# Reading an antibody interface on acyl carrier protein

The surface this antibody Fv covers on a Mycoplasmatota acyl carrier protein (ACP) is mostly helical, with exposed hydrophobic side chains set among acidic ones. All structures and effects here come from computation, not from experiment.

Target: MENVKAKIIENFTRLARKKVVETDVVKDLKIDSLDLAEIIVLAEEEFNISISDQELMQIVTVQDVVDLVLSKV

Starting Fv: VH: EVKLVESGGGLVKPGGSLKLSCAASGFDISDNKMSWVRQTPEKRLEWVVSISSSGSILYLDSVKGRFTVSRDNARNILYLQMTSLRSEDTAMYFCARDGGLDPDAEQGMDVWGAGTSVTVSS VL: DVLMTQTPLSLPVSLGDQASISCRSSQTFPDNNILYSFDWFLQKPGQSPKLLIYKISNRASGVPDRFSGSGSGTDFTLKISRVEAEDLGVYYCFQGFLHSGTFGGGTKLEIK

Backbone model:
Amino acid sequence: MENVKAKIIENFTRLARKKVVETDVVKDLKIDSLDLAEIIVLAEEEFNISISDQELMQIVTVQDVVDLVLSKV
Amino acid sequence: EVKLVESGGGLVKPGGSLKLSCAASGFDISDNKMSWVRQTPEKRLEWVVSISSSGSILYLDSVKGRFTVSRDNARNILYLQMTSLRSEDTAMYFCARDGGLDPDAEQGMDVWGAGTSVTVSS
Amino acid sequence: DVLMTQTPLSLPVSLGDQASISCRSSQTFPDNNILYSFDWFLQKPGQSPKLLIYKISNRASGVPDRFSGSGSGTDFTLKISRVEAEDLGVYYCFQGFLHSGTFGGGTKLEIK
């Protein structure tokens, strides 16, 4: 739980190259769509989950990514 | 002037290797997502690989493990190392700038080179 | 894998005609998702592809306003309101999600 949130924020921070908090809107972080795809793949591998395209379409904030991953662990 | 120039194509036997280069001018490849796209003799276009400014990479499944994209940011050159080449890899290979850094301003593959020809034949 | 069915394969026109080219995707995506792209390209004879439309309906820099893109879900259309000689060539649609992308098979716009 804390591990999930911390890991996801760490990956967003690395790719956005600035401080990221869970309430940030993903599109405002100015990372490209390939970088976002990498974050999703890393989460799938780290937490041994599978995220569907339909679930990805609902993401607006960093917290949405965290909640999605938590719903599947 | 924004420009991409591919080189390194040629004739190679199945199982062989080639390394393609794409020299960029007028912008820094380090700031941009870059892609390789190929066009078969039948004129079909096929996306091959993209590399983001941060180094995230995604390959077409059929080339995974055989092709490696890389870049030399200091020389402003994108590379495609191809190994274990097959007849279906025969194509004109283009490099392309794949939009800007801003996700809201992503404009797809807005700059293309003229391509370099790869023929894989016995 | 996403399949892109582009129709027609060949579109003969007279100069000044309206032209319409369709692409159908095997998968449906919301048109306002930042992970999703749907683009149109023109490849003139002897040239590399050139971006015409990105994100379904946005014209790329320098593209005349006689080109328009539309669509949603699985069905996408490129329209040319008045075909000019410089518009001749092969048109390709492209759909990307997470930058795993698929081109349509192409539509050749030619003078009848």

Numbering runs sequentially along each chain, not by an antibody scheme. Each step mutates the template, meaning the best design so far.

## Step 1: Light-chain Leu35Phe

Light-chain Leu35, in CDR-L1, rests against target Leu36 and Leu56. With phenylalanine, predicted affinity is higher, and this becomes the template. The ring keeps those partners and reaches target Ile59, probably covering more hydrophobic surface.

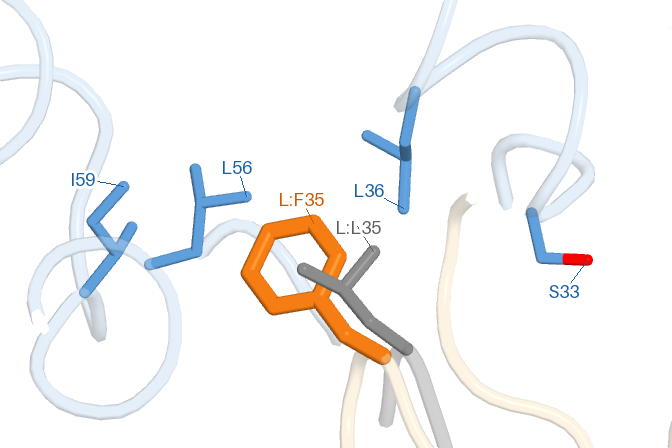
Light-chain Leu35Phe beside target Leu36, Leu56 and Ile59, with the old side chain gray, the new one orange and target residues blue. Each close-up shows one of several predicted models, with close polar atoms joined by dashes; the text counts only contacts that most of the models share.

## Step 2: Heavy-chain Ser54Thr and Ser56Asp, light-chain Pro30Ile

Both CDR-H2 serines hydrogen-bond to target Asp35, and Ser56 also to target Glu38. Light-chain Pro30 lies against target Met57. The combination is predicted to be very harmful, and no reliable binding mode emerges. Placing aspartate beside target carboxylates is a plausible cause, though it is not tested alone.

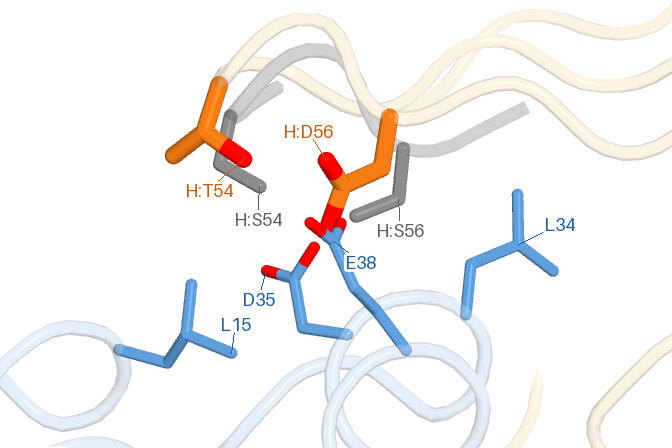
Heavy-chain Ser54Thr and Ser56Asp, overlaid on the template's pose, near target Asp35 and Glu38.

## Step 3: Light-chain Pro30Leu

This time only the proline touching target Met57 changes. Predicted affinity is about the same, so the template stays. Leucine still meets that methionine while light-chain Phe29 loses it, suggesting little net gain in packing.

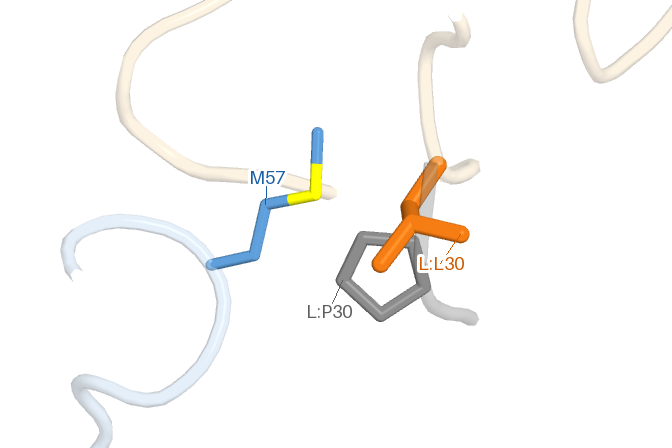
Light-chain Pro30Leu next to target Met57.

## Step 4: Heavy-chain Leu58Thr

Heavy-chain Leu58, in CDR-H2, sits against target Leu34. Predicted affinity is lower with threonine, and the leucine stays. The shorter, more polar side chain only grazes target Leu34, likely leaving it less buried.

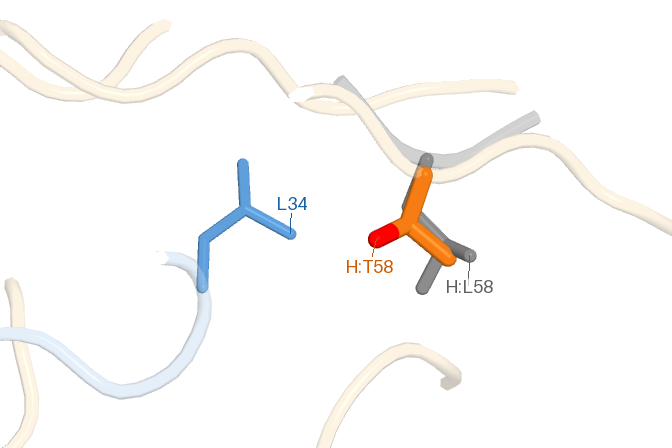
Heavy-chain Leu58Thr next to target Leu34.

## Step 5: Light-chain Thr28Ala, Phe29Trp and Leu98Asp

In CDR-L1, Thr28 brushes target Met57 and Phe29 leans on it; Leu98, in CDR-L3, contacts target Ala37 and Leu56. Together the mutations are predicted to be harmful and are dropped. Ala28 remains peripheral, Trp29 finds no lasting partner, and Asp98 lands near target Asp53. Lost packing and charge repulsion could both contribute.

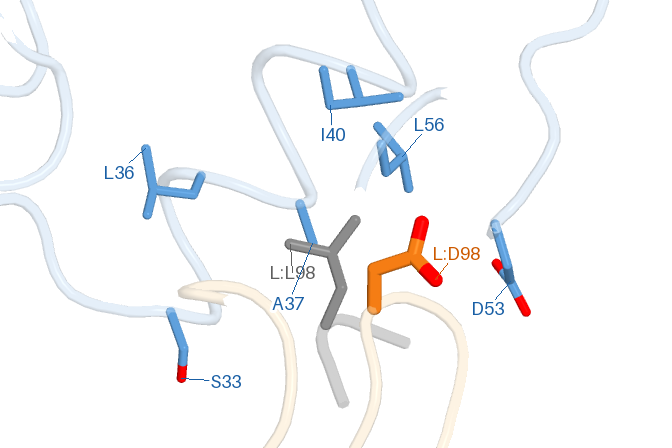
Light-chain Leu98Asp among target Ala37, Asp53 and Leu56.

## Step 6: Light-chain Leu98Trp

The same leucine, against target Ala37 and Leu56, now becomes a large aromatic. The swap is predicted to be harmless but no improvement, leaving the template unchanged. Tryptophan adds target Leu36 and Ile40, while light-chain Phe35 loses target Ile59, which may offset the gain.

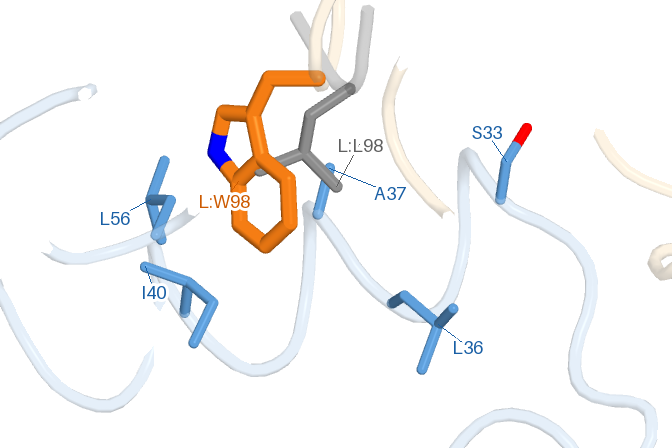
Light-chain Leu98Trp among target Leu36, Ala37, Ile40 and Leu56.

## Step 7: Heavy-chain Glu106Arg, light-chain Pro30Arg and Phe35Ile

Heavy-chain Glu106, in CDR-H3, hydrogen-bonds to target Ser33 but sits near the like-charged target Asp32. Light-chain Pro30 touches target Met57, and Phe35 covers target Leu36, Leu56 and Ile59. Predicted affinity is lower, so none is kept. Arg106 and Ile35 make no stable contact, and Arg30 only skims target Met57 and Gln58. Lost packing and hydrogen bonds probably outweigh any relief from repulsion.

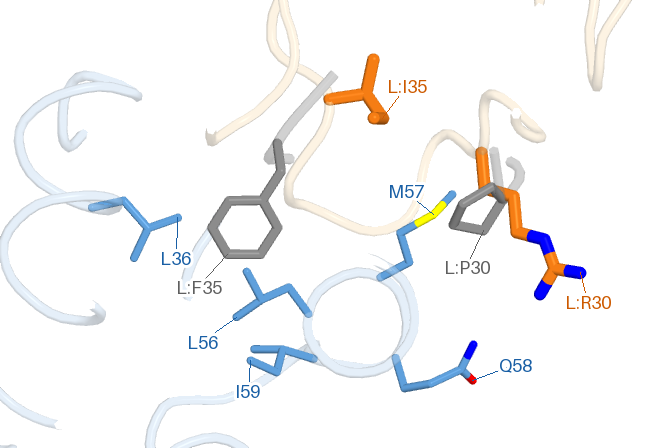
Light-chain Phe35Ile and Pro30Arg near target Leu36, Leu56, Met57 and Ile59.

## Step 8: Heavy-chain Lys33Arg and Ser54Arg, light-chain Thr28Ile

Heavy-chain Lys33, in CDR-H1, hydrogen-bonds to target Ser33 and contacts target Leu34. Heavy-chain Ser54 bonds to target Asp35, and light-chain Thr28 brushes target Met57. This set is predicted to be helpful and becomes the template.

Arg33 keeps the lysine's contacts and adds a salt bridge to target Asp32. Arg54 hydrogen-bonds to the target's Leu15 backbone and lies along its Asp35 and Arg17, despite the latter's like charge. Ile28 stays marginal. The arginines look like the source of the gain, but neither is isolated.

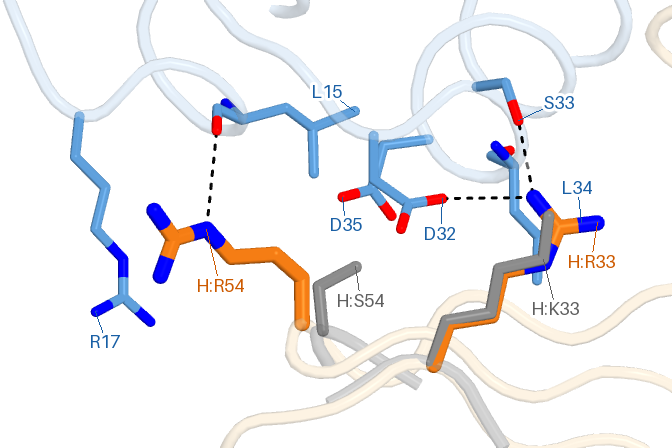
Heavy-chain Lys33Arg and Ser54Arg near target Leu15, Arg17, Asp32 and Asp35.

## Step 9: Heavy-chain Arg54Asp

This reverses the charge of the residue touching target Leu15, Arg17 and Asp35. Predicted affinity is far lower, with no dependable pose, and arginine stays. Aspartate is probably too short for the backbone hydrogen bond and repelled by target Asp35, whatever attraction target Arg17 offers.

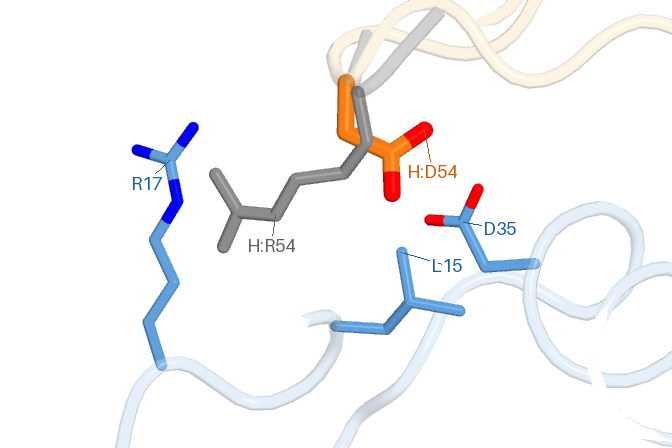
Heavy-chain Arg54Asp, overlaid on the template's pose, near target Leu15, Arg17 and Asp35.

## Step 10: Heavy-chain Arg54Gly, light-chain Ile28Thr and Ile34Asp

Heavy-chain Arg54 reaches target Leu15, Arg17 and Asp35. Light-chain Ile28 grazes target Met57, and Ile34 rests on target Val26 and Lys27. The trio is predicted to be harmful and is discarded. Gly54 loses the arginine's contacts, Thr28 stays peripheral, and Asp34 retains only target Lys27. The losses at either position 54 or 34 could explain the drop.

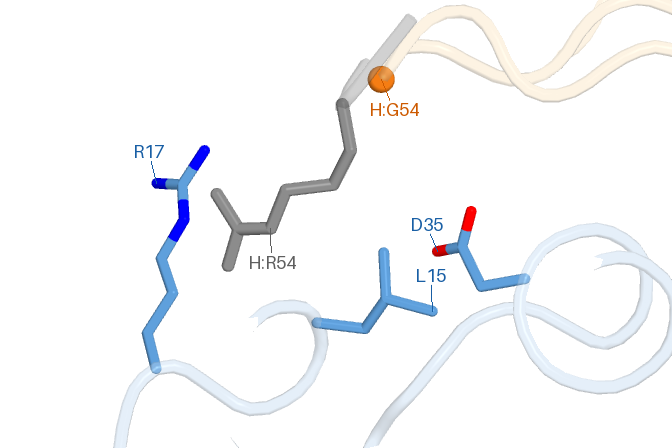
Heavy-chain Arg54Gly near target Leu15, Arg17 and Asp35.

## Step 11: Heavy-chain Arg33Glu and Ser50Pro, light-chain Asn33Gly

Heavy-chain Arg33 pairs with target Asp32, heavy-chain Ser50 skims target Leu34, and light-chain Asn33 hydrogen-bonds to the target's Met57 backbone. Here predicted affinity is much lower, and the template holds. Glu33 faces target Asp32 with like charge, a likely penalty. Pro50 contacts target Leu34 but may distort its own strand. Gly33 loses the backbone bond, which light-chain Asn32 picks up.

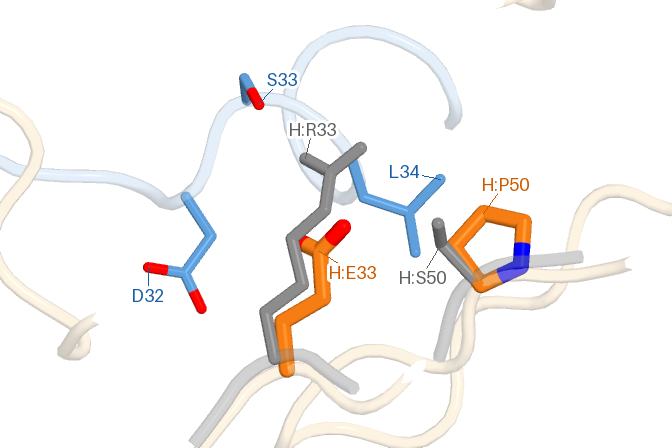
Heavy-chain Arg33Glu and Ser50Pro near target Asp32, Ser33 and Leu34.

## Step 12: Light-chain Gly96Ser, Phe97Leu and Leu98Ile

In CDR-L3, Gly96 has no regular partner, Phe97 touches target Asp53, Leu56 and Met57, and Leu98 touches target Leu36, Ala37 and Leu56. Predicted affinity is higher, and all three carry forward. Ser96 stays out of contact and Leu97 keeps only target Asp53. Ile98 preserves the packing and adds a hydrogen bond from its backbone to that aspartate, so the loop may sit better as a whole.

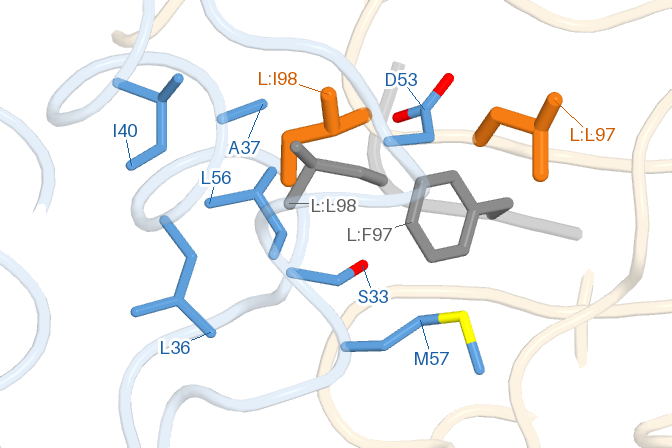
Light-chain Phe97Leu and Leu98Ile near target Leu36, Ala37, Asp53 and Leu56.

## Step 13: Heavy-chain Ser52Glu

Heavy-chain Ser52, in CDR-H2, touches target Leu34 and hydrogen-bonds to target Asp35. Glutamate is predicted to be very harmful and is rejected. The pose shifts, Glu52 only brushes target Leu34 and Ala37, and heavy-chain Arg33 loses its salt bridge. A longer, negative side chain presumably cannot fit beside target Asp35.

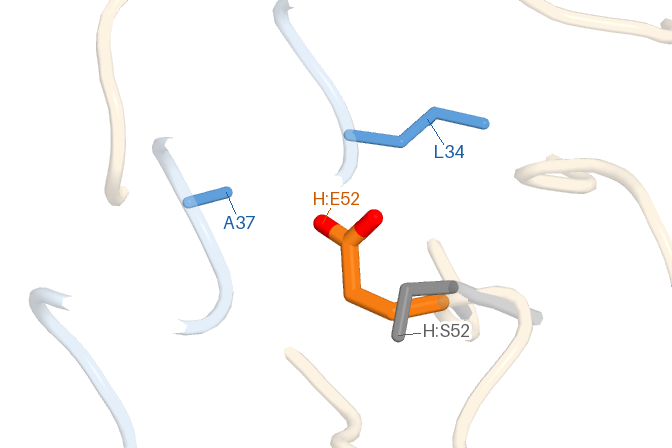
Heavy-chain Ser52Glu near target Leu34 and Ala37, with the old binder overlaid on the new pose.

## Step 14: Heavy-chain Arg33Trp and Ile51Phe, light-chain Gln27His

Heavy-chain Arg33 bonds to target Asp32 and Ser33. Heavy-chain Ile51 grazes target Leu34, as light-chain Gln27 does target Asp53 and Gln54. Predicted affinity is far lower, so the template stays. In a shifted pose, Trp33 meets target Leu34 and Ala37, Phe51 has no stable partner, and His27 meets target Gln54 and Met57. The new packing apparently cannot replace the lost polar anchors, including heavy-chain Ser52's bond to target Asp35.

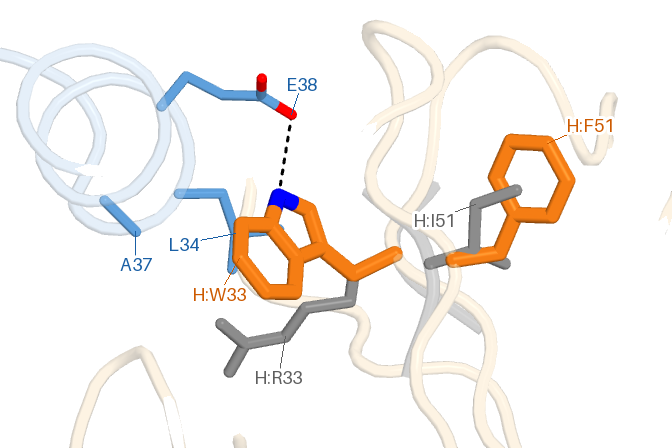
Heavy-chain Arg33Trp and Ile51Phe near target Leu34, Ala37 and Glu38, with the old binder overlaid on the new pose.

## Step 15: Heavy-chain Ser50Gly and Gln107Thr, light-chain Gly101His

Heavy-chain Ser50 skims target Leu34, while heavy-chain Gln107 and light-chain Gly101 have no consistent target contact. The combination is predicted to be helpful and is kept. Gly50 and His101 only brush target Leu34, and Thr107 stays clear, so direct contacts explain little. The benefit may be indirect: heavy-chain framework Trp47 now reaches target Leu34, and light-chain Phe35 trades target Ile59 for Val26 and Asp32.

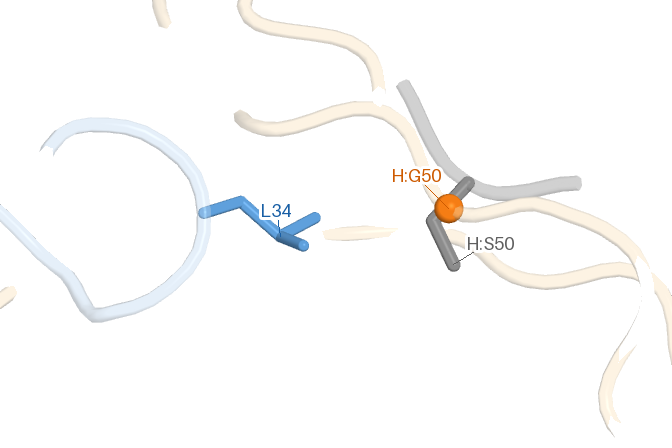
Heavy-chain Ser50Gly next to target Leu34.

## The resulting design

Step 15 gives the best design overall, combining steps 1, 8, 12 and 15. Its predicted affinity is far higher than the starting Fv's, and its interface is modelled with confidence.

Final Fv: VH: EVKLVESGGGLVKPGGSLKLSCAASGFDISDNRMSWVRQTPEKRLEWVVGISSRGSILYLDSVKGRFTVSRDNARNILYLQMTSLRSEDTAMYFCARDGGLDPDAETGMDVWGAGTSVTVSS VL: DVLMTQTPLSLPVSLGDQASISCRSSQIFPDNNIFYSFDWFLQKPGQSPKLLIYKISNRASGVPDRFSGSGSGTDFTLKISRVEAEDLGVYYCFQSLIHSHTFGGGTKLEIK

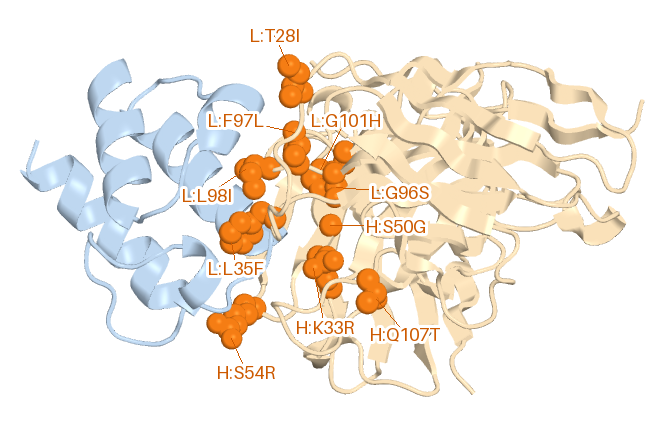
The final complex, with the target pale blue, the binder pale orange and side chains that differ from the start as orange spheres.

## What this target wants

The predictions favor hydrophobic cover for the target's exposed leucines: heavy-chain Leu58 and Trp47 on Leu34, light-chain Phe35 on Leu36, and light-chain Ile98 on Leu36, Ala37 and Leu56. Extra bulk at light-chain 98 or 30 brings no predicted gain.

Around that core, they favor positive charges and hydrogen-bond donors. Heavy-chain Arg33 pairs with target Asp32, the small heavy-chain Ser52 and Ser56 bond to target Asp35, and heavy-chain Arg54 reaches the target's Leu15 backbone. Heavy-chain Asp104 pairs with target Lys30, so charge should match the local partner.

Above all, they disfavor new carboxylates facing the target's aspartates. The evidence is clearest at heavy-chain 52 and 54, and suggestive at heavy-chain 33 and 56 and light-chain 98, where other mutations came along.